Substitutions in a minibinder against ChiA1-BD-binding domain protein

The target is ChiA1-BD-binding domain protein: MSLTNNQKQLIELVSSMLPTAPAEIAQKNVDWYKQWSAGEKLSVGDRRAYEGILYEVVQAHTMQSGWEPPNVPALFKRVWTEEWPEWAQPTGAHDAYAKGAKVTHNGKKWISTADNNVWEPGVYGWEEIE

The starting minibinder is: SEIEELEEQLKFYESIVELAAYYISMLKAKGEENSTLYKLYVFLYNEAKKMAKKLKKKIEALQ

This is the structural model for those sequences.
Amino acid sequence: MSLTNNQKQLIELVSSMLPTAPAEIAQKNVDWYKQWSAGEKLSVGDRRAYEGILYEVVQAHTMQSGWEPPNVPALFKRVWTEEWPEWAQPTGAHDAYAKGAKVTHNGKKWISTADNNVWEPGVYGWEEIE
Amino acid sequence: SEIEELEEQLKFYESIVELAAYYISMLKAKGEENSTLYKLYVFLYNEAKKMAKKLKKKIEALQ
């Protein structure tokens, strides 16, 4: 199937928006971004995909084998991290929430008011924010 | 599969709609609704939305 001129224009314009796309939108569309690979020279602000996560360069460098983004937090930061991850029912002490933990639940934001919190937000041990 | 491929295409156009909506909203807040850039993002929004609608219909027909 050949692309129409309008489809080509859409693809080209999306490419121009990629460096500045809002973080959450960008992470939802990691496959729009160039993959990390050894040997490429990078500038601050460049974005590269690695293992399904979008990273942003925080210090100019040339990529090397062994400097994959998870291994070198001095060189890359994740473009998007969930500040308020969805609440998940803890299964024991090992995955209980700490006091001050932030979650989303039922479309609302909650902060834990208890240590070792295994409770559902709205039942006990969580303070609704906003 | 054909459905999986169509769903990936749908995700692409829905993401363009979301991105264009973001830039449209930002330019409206700045009072730049008459700018060439604003008109381009409205064009992007409309074209991506049309394609997403076509893809949704095609996916429904295959289920």

All structures and effects on binding described here are computed predictions, not measurements.

1. Applied to the starting binder, the first incumbent, p.Phe12Pro, p.Glu18Asp and p.Tyr23Lys are together predicted to be harmful. In the incumbent's first helix, Phe12 rests on target Trp32, Glu18 forms a salt bridge with target Lys28, and Tyr23 meets target Met17 and hydrogen-bonds to target Thr20. The new design cannot be placed reliably. Proline may distort the helix and aspartate may reach less well, but the three effects cannot be separated.

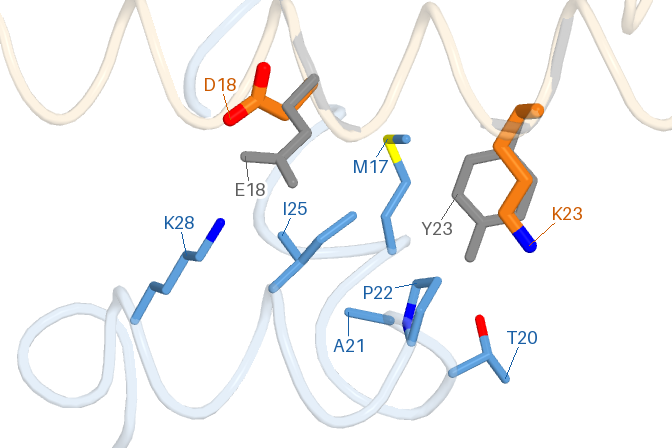
Substitutions p.Tyr23Lys and p.Glu18Asp are overlaid on the earlier pose, with old side chains gray, new ones orange and target residues, including Met17, Thr20 and Lys28, blue. Throughout, dashed lines are the polar contacts of just the one model drawn; a bond that most other predictions lack is treated as absent in the text.

2. The pair p.Ser15Gly and p.Leu40Phe is predicted to be helpful and is carried forward. Binder Ser15 hydrogen-bonds to target Asn29 and lies against target Trp32, whereas glycine only grazes them. In the binder's second helix, Phe40 keeps leucine's contact with target Leu13 and adds Val14, while binder Phe12 gains target Leu3, Gln7 and Leu10. Broader packing may outweigh the lost hydrogen bond, though neither substitution can be credited alone.

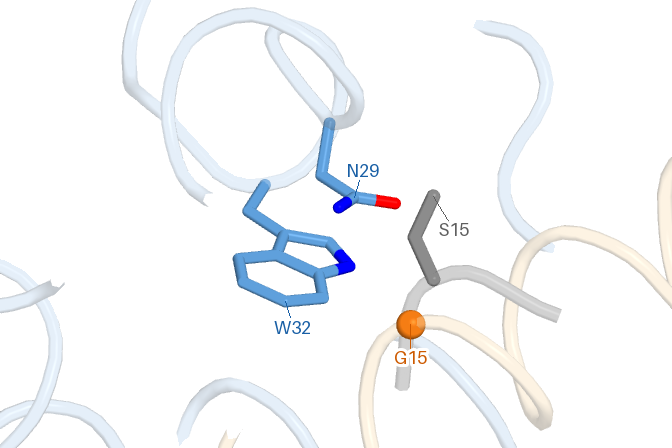
Substitution p.Ser15Gly is shown beside target Asn29 and Trp32.

3. Combining p.Lys11Arg, p.Leu19Ile and p.Tyr22Leu is predicted to be very harmful. The incumbent's Lys11 hydrogen-bonds to the backbone of target Lys28, its Leu19 nestles among target Met17, Ala21, Ile25 and Trp32, and its Tyr22 covers target Pro22. No dependable pose emerges after the change. Isoleucine's branching near the backbone, or loss of the ring over proline, could spoil the fit.

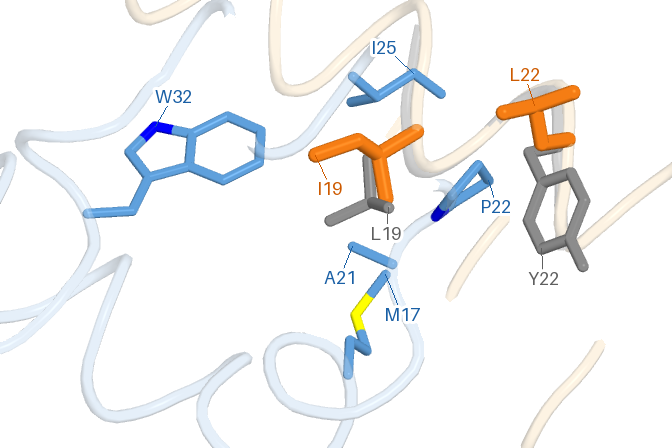
Substitutions p.Leu19Ile and p.Tyr22Leu are overlaid on the earlier pose near target Met17, Pro22 and Ile25.

4. A design with p.Phe12Leu and p.Tyr23Phe falls behind, the pair being predicted to be harmful. The incumbent's Phe12 spans target Leu3, Gln7, Leu10, Ile11 and Trp32, and its Tyr23 hydrogen-bonds to target Thr20 and the Met17 backbone. Leucine offers less surface and phenylalanine lacks the hydroxyl, but the new pose is too uncertain to show which matters.

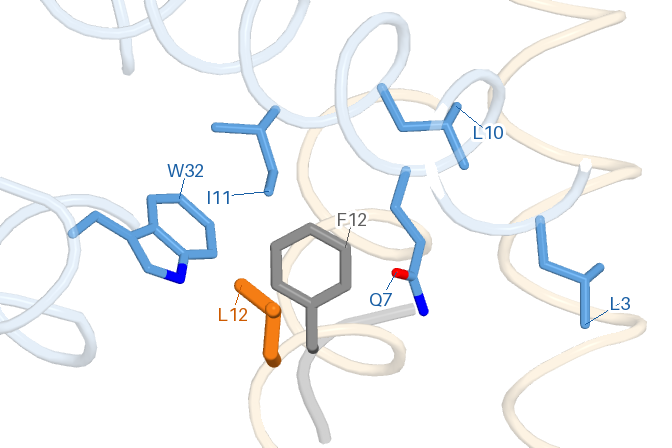
Substitution p.Phe12Leu is shown among target Leu3, Gln7, Leu10, Ile11 and Trp32.

5. Together, p.Gly15Gln and p.Glu18Phe are predicted to be strongly harmful, and the binder's placement becomes unreliable. Phenylalanine cannot reproduce the salt bridge from binder Glu18 to target Lys28. Glutamine may also crowd target Ile25, Asn29 and Trp32, which the glycine just brushes.

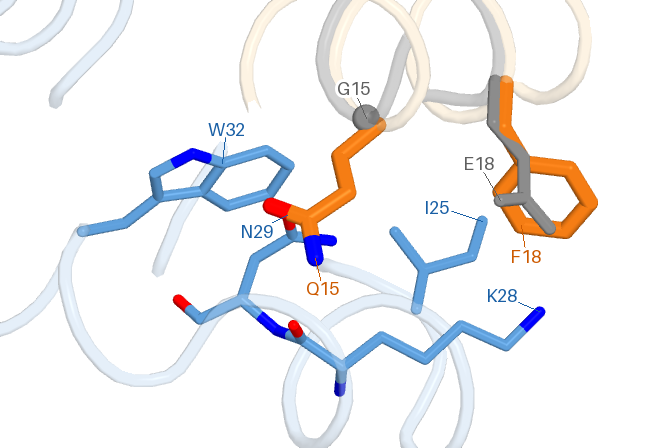
Substitutions p.Glu18Phe and p.Gly15Gln are overlaid on the earlier pose beside target Ile25, Lys28, Asn29 and Trp32.

6. The set p.Phe12Gln, p.Phe40Val and p.Leu44Phe is predicted to be harmful. Binder Gln12 scarcely reaches target Trp32, and binder Val40 only skims target Leu13. Binder residue 44 shifts from target Leu10, Val14 and Met17 to Gln9, Leu10 and Leu13. Thinner hydrophobic packing is a plausible cause, perhaps compounded by repulsion as binder Glu8 approaches target Asp31.

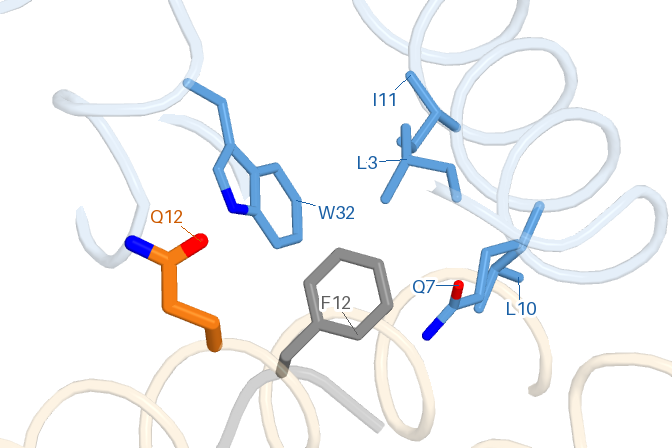
Substitution p.Phe12Gln is shown with target Leu3, Gln7, Leu10, Ile11 and Trp32.

7. Introducing p.Glu7Lys, p.Tyr23Phe and p.Phe40Lys is predicted to be very helpful, and this design becomes the incumbent. Binder residue 7 has no stable target contact before or after. Binder Phe23 stays on target Met17 without tyrosine's hydrogen bonds, and binder Lys40 retains target Leu13, presumably through its hydrocarbon stem, but loses Val14. Elsewhere, binder Ile16, Tyr41 and Phe43 gain target Val14, Leu13 and Leu10, respectively, while binder Phe12 loses target Leu3, Gln7 and Leu10. These exchanges do not clearly explain so large a gain. The hydroxyl is dispensable here, however, which casts suspicion on p.Phe12Leu in design 4.

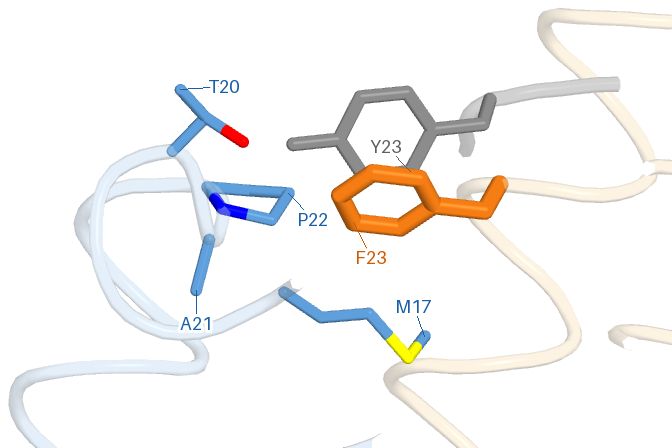
Substitution p.Tyr23Phe is shown beside target Met17, Thr20, Ala21 and Pro22.

8. Pairing p.Phe12Leu with p.Leu44Phe is predicted to be severely harmful. In the incumbent, Phe12 lies against target Trp32, and Leu44 fits among target Leu10, Leu13, Val14 and Met17. The new design has no trustworthy pose. It may remove a useful ring at one site and force an oversized one into the other.

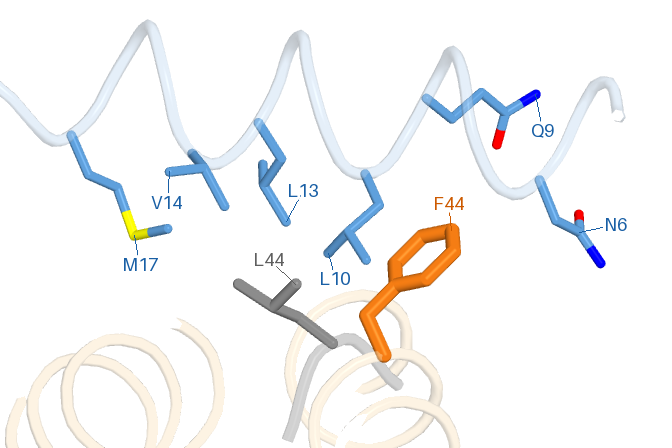
Substitution p.Leu44Phe is shown near target Leu10, Leu13, Val14 and Met17.

9. With p.Leu19Tyr and p.Leu37Ile, the effect is predicted to be very harmful. Binder Leu37 hardly meets target Leu13, whereas binder Leu19 is surrounded by target Met17, Ala21, Ile25 and Trp32. A bulky tyrosine in that space seems the likelier problem, although no reliable pose is available to confirm it.

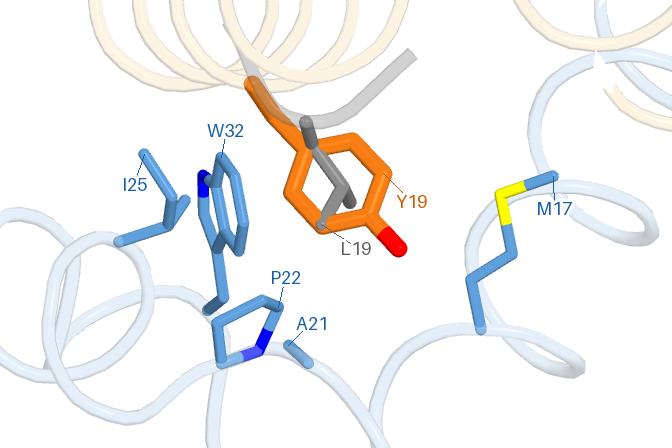
Substitution p.Leu19Tyr is shown among target Met17, Ala21, Ile25 and Trp32.

10. The substitutions p.Phe12Ile, p.Leu19Met and p.Phe43Arg are jointly predicted to be highly harmful. Binder Ile12 still touches target Trp32. Binder Met19 keeps target Met17 and Ile25 but trades Ala21 and Trp32 for Leu18 and Asn29. Binder Arg43 replaces packing against target Asn6 and Leu10 with a hydrogen bond to Asn6, and binder Tyr41 gains one to target Ser16. The new polar contacts apparently cannot compensate for the altered nonpolar fit.

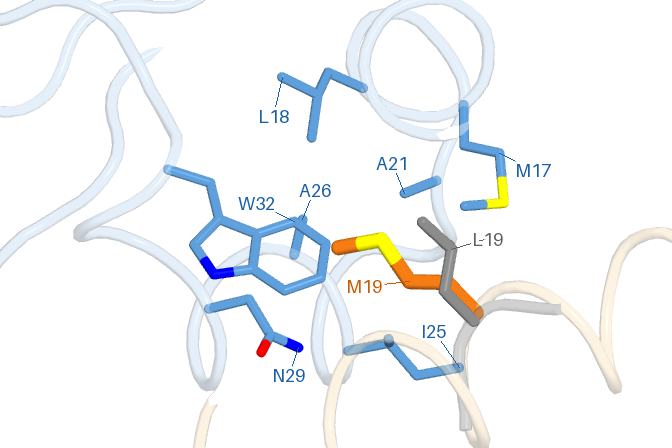
Substitution p.Leu19Met is shown with target Met17, Leu18, Ala21, Ile25, Asn29 and Trp32.

11. On its own, p.Ile16Val is predicted to be helpful, and it joins the incumbent. Valine, one carbon smaller, touches the same target residues, Val14 and Trp32. Binder Phe12 regains target Leu10, while binder Leu19 loses target Trp32 and binder Phe43 loses target Leu10. The smaller side chain may let the helix settle better, but the contacts give no clear explanation.

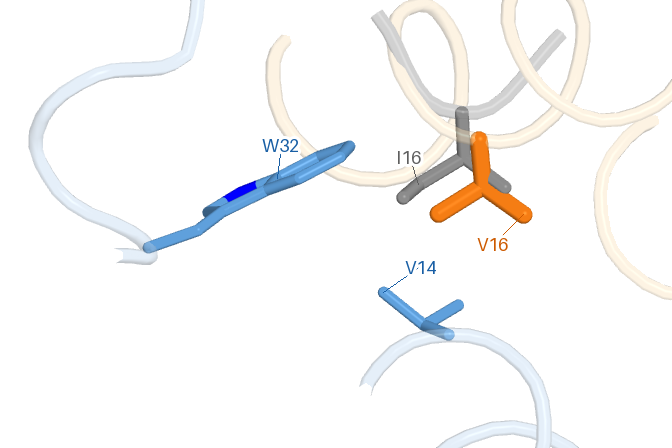
Substitution p.Ile16Val is shown beside target Val14 and Trp32.

12. The single substitution p.Tyr41Trp is predicted to be very harmful. Tryptophan keeps tyrosine's contact with target Met17 and adds Val14. Despite further gains elsewhere, binder Val16, Leu19 and Phe23 lose target Trp32, Met17 and Ala21, respectively. The larger ring on the second helix seems to disturb the seating of the first.

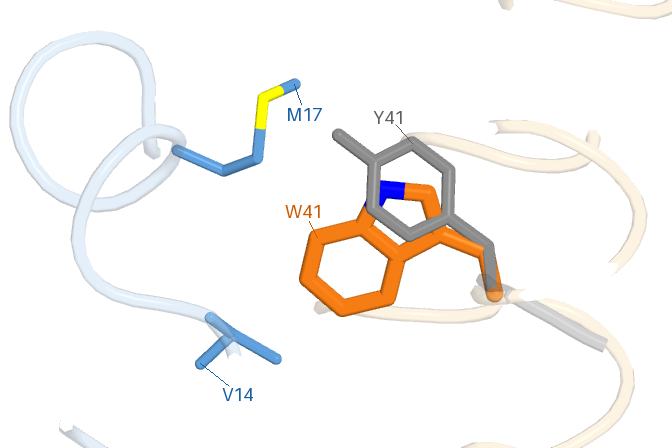
Substitution p.Tyr41Trp is shown near target Val14 and Met17, with the old binder overlaid on the new pose.

13. When p.Tyr41Trp comes with p.Phe43Trp, the result is predicted to be harmful. Binder Trp41 stays on target Met17, and binder Trp43 lies against target Asn6, Gln9 and Leu10, where phenylalanine makes only glancing contact with the first two. The same first-helix contacts disappear as in design 12. The milder penalty suggests that Trp43 offers partial compensation.

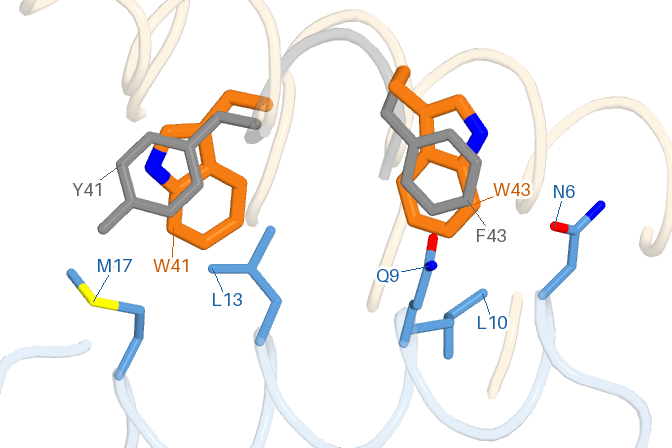
Substitutions p.Phe43Trp and p.Tyr41Trp are shown with target Asn6, Gln9, Leu10, Leu13 and Met17.

14. At the same binder position 41, p.Tyr41Glu is predicted to be harmful. Glutamate still touches target Met17, but a charged group is probably a poorer partner for methionine than tyrosine's ring. As with tryptophan here, binder Leu19 gains target Trp32 while binder Phe23 loses target Ala21, suggesting a similar shift.

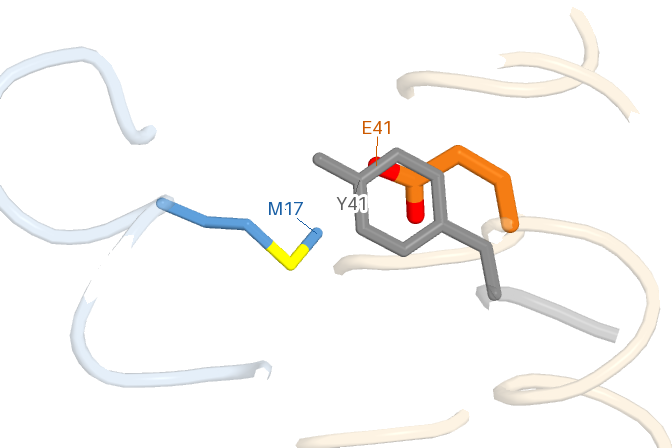
Substitution p.Tyr41Glu is shown beside target Met17.

15. Making both p.Glu18Arg and p.Phe23Leu is predicted to be strongly harmful, and leaves the pose unresolved. Arginine puts a positive charge where binder Glu18 pairs with target Lys28. Leucine removes the ring that covers target Met17 and Ala21. Either change could contribute.

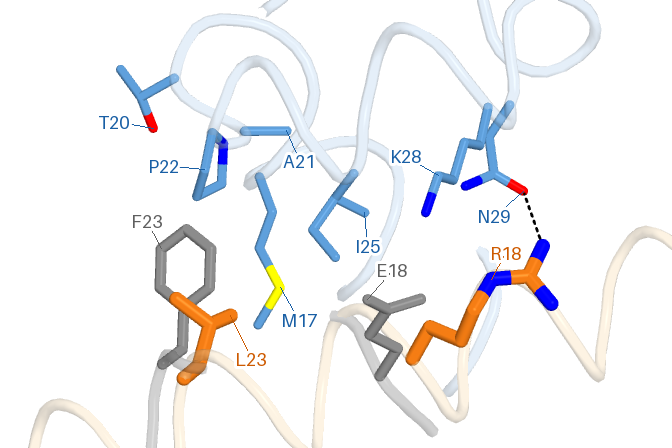
Substitutions p.Phe23Leu and p.Glu18Arg are shown near target Met17, Ala21, Ile25 and Lys28.

16. The substitution p.Lys40Arg is predicted to be harmless but brings no clear gain, so the incumbent stays. Both side chains lean on target Leu13, consistent with their shared pattern of a hydrocarbon stem and a positive tip.

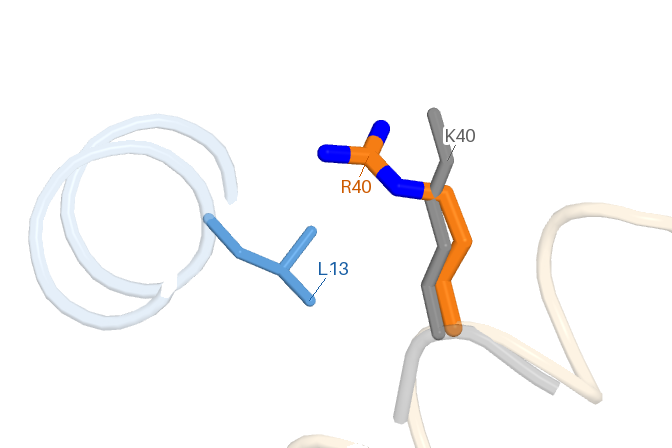
Substitution p.Lys40Arg is shown beside target Leu13.

Design 11 is the best overall, with a confidently modelled interface and a large predicted improvement over the start. It carries p.Glu7Lys, p.Ser15Gly, p.Ile16Val, p.Tyr23Phe and p.Leu40Lys: SEIEELKEQLKFYEGVVELAAYFISMLKAKGEENSTLYKKYVFLYNEAKKMAKKLKKKIEALQ

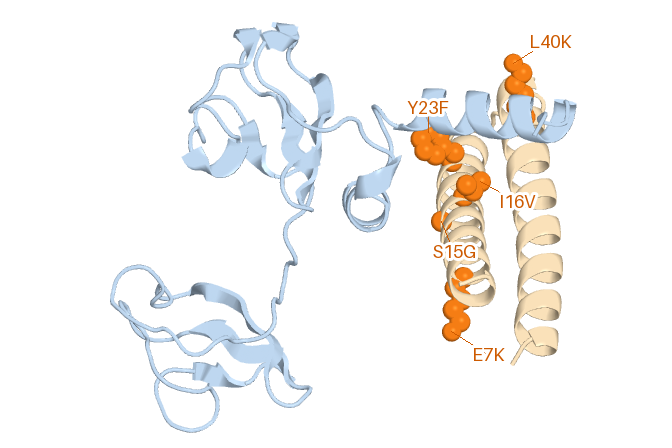
The final complex is shown with the target pale blue, the binder pale orange and side chains that differ from the start as orange spheres.

The predictions favor a closely fitted hydrophobic face with one salt bridge. On the binder's first helix, this means Phe12 against target Leu10 and Trp32, a compact Val16 against target Val14 and Trp32, and Leu19 among target Met17, Ala21 and Ile25. Binder rings Tyr13, Tyr22 and Phe23 cover target Leu10, Pro22 and Met17, respectively, and acidic binder Glu18 pairs with target Lys28. On the second helix, the predictions favor Tyr41 on target Met17, Leu44 among target Leu10, Leu13, Val14 and Met17, and lysine or arginine at position 40 over target Leu13.

They disfavor tryptophan or glutamate at binder position 41. They also disfavor designs that remove the ring at 12 or 23, replace Glu18 or Leu19, or enlarge Gly15 or Leu44, although these preferences are less certain because they rest on combined substitutions.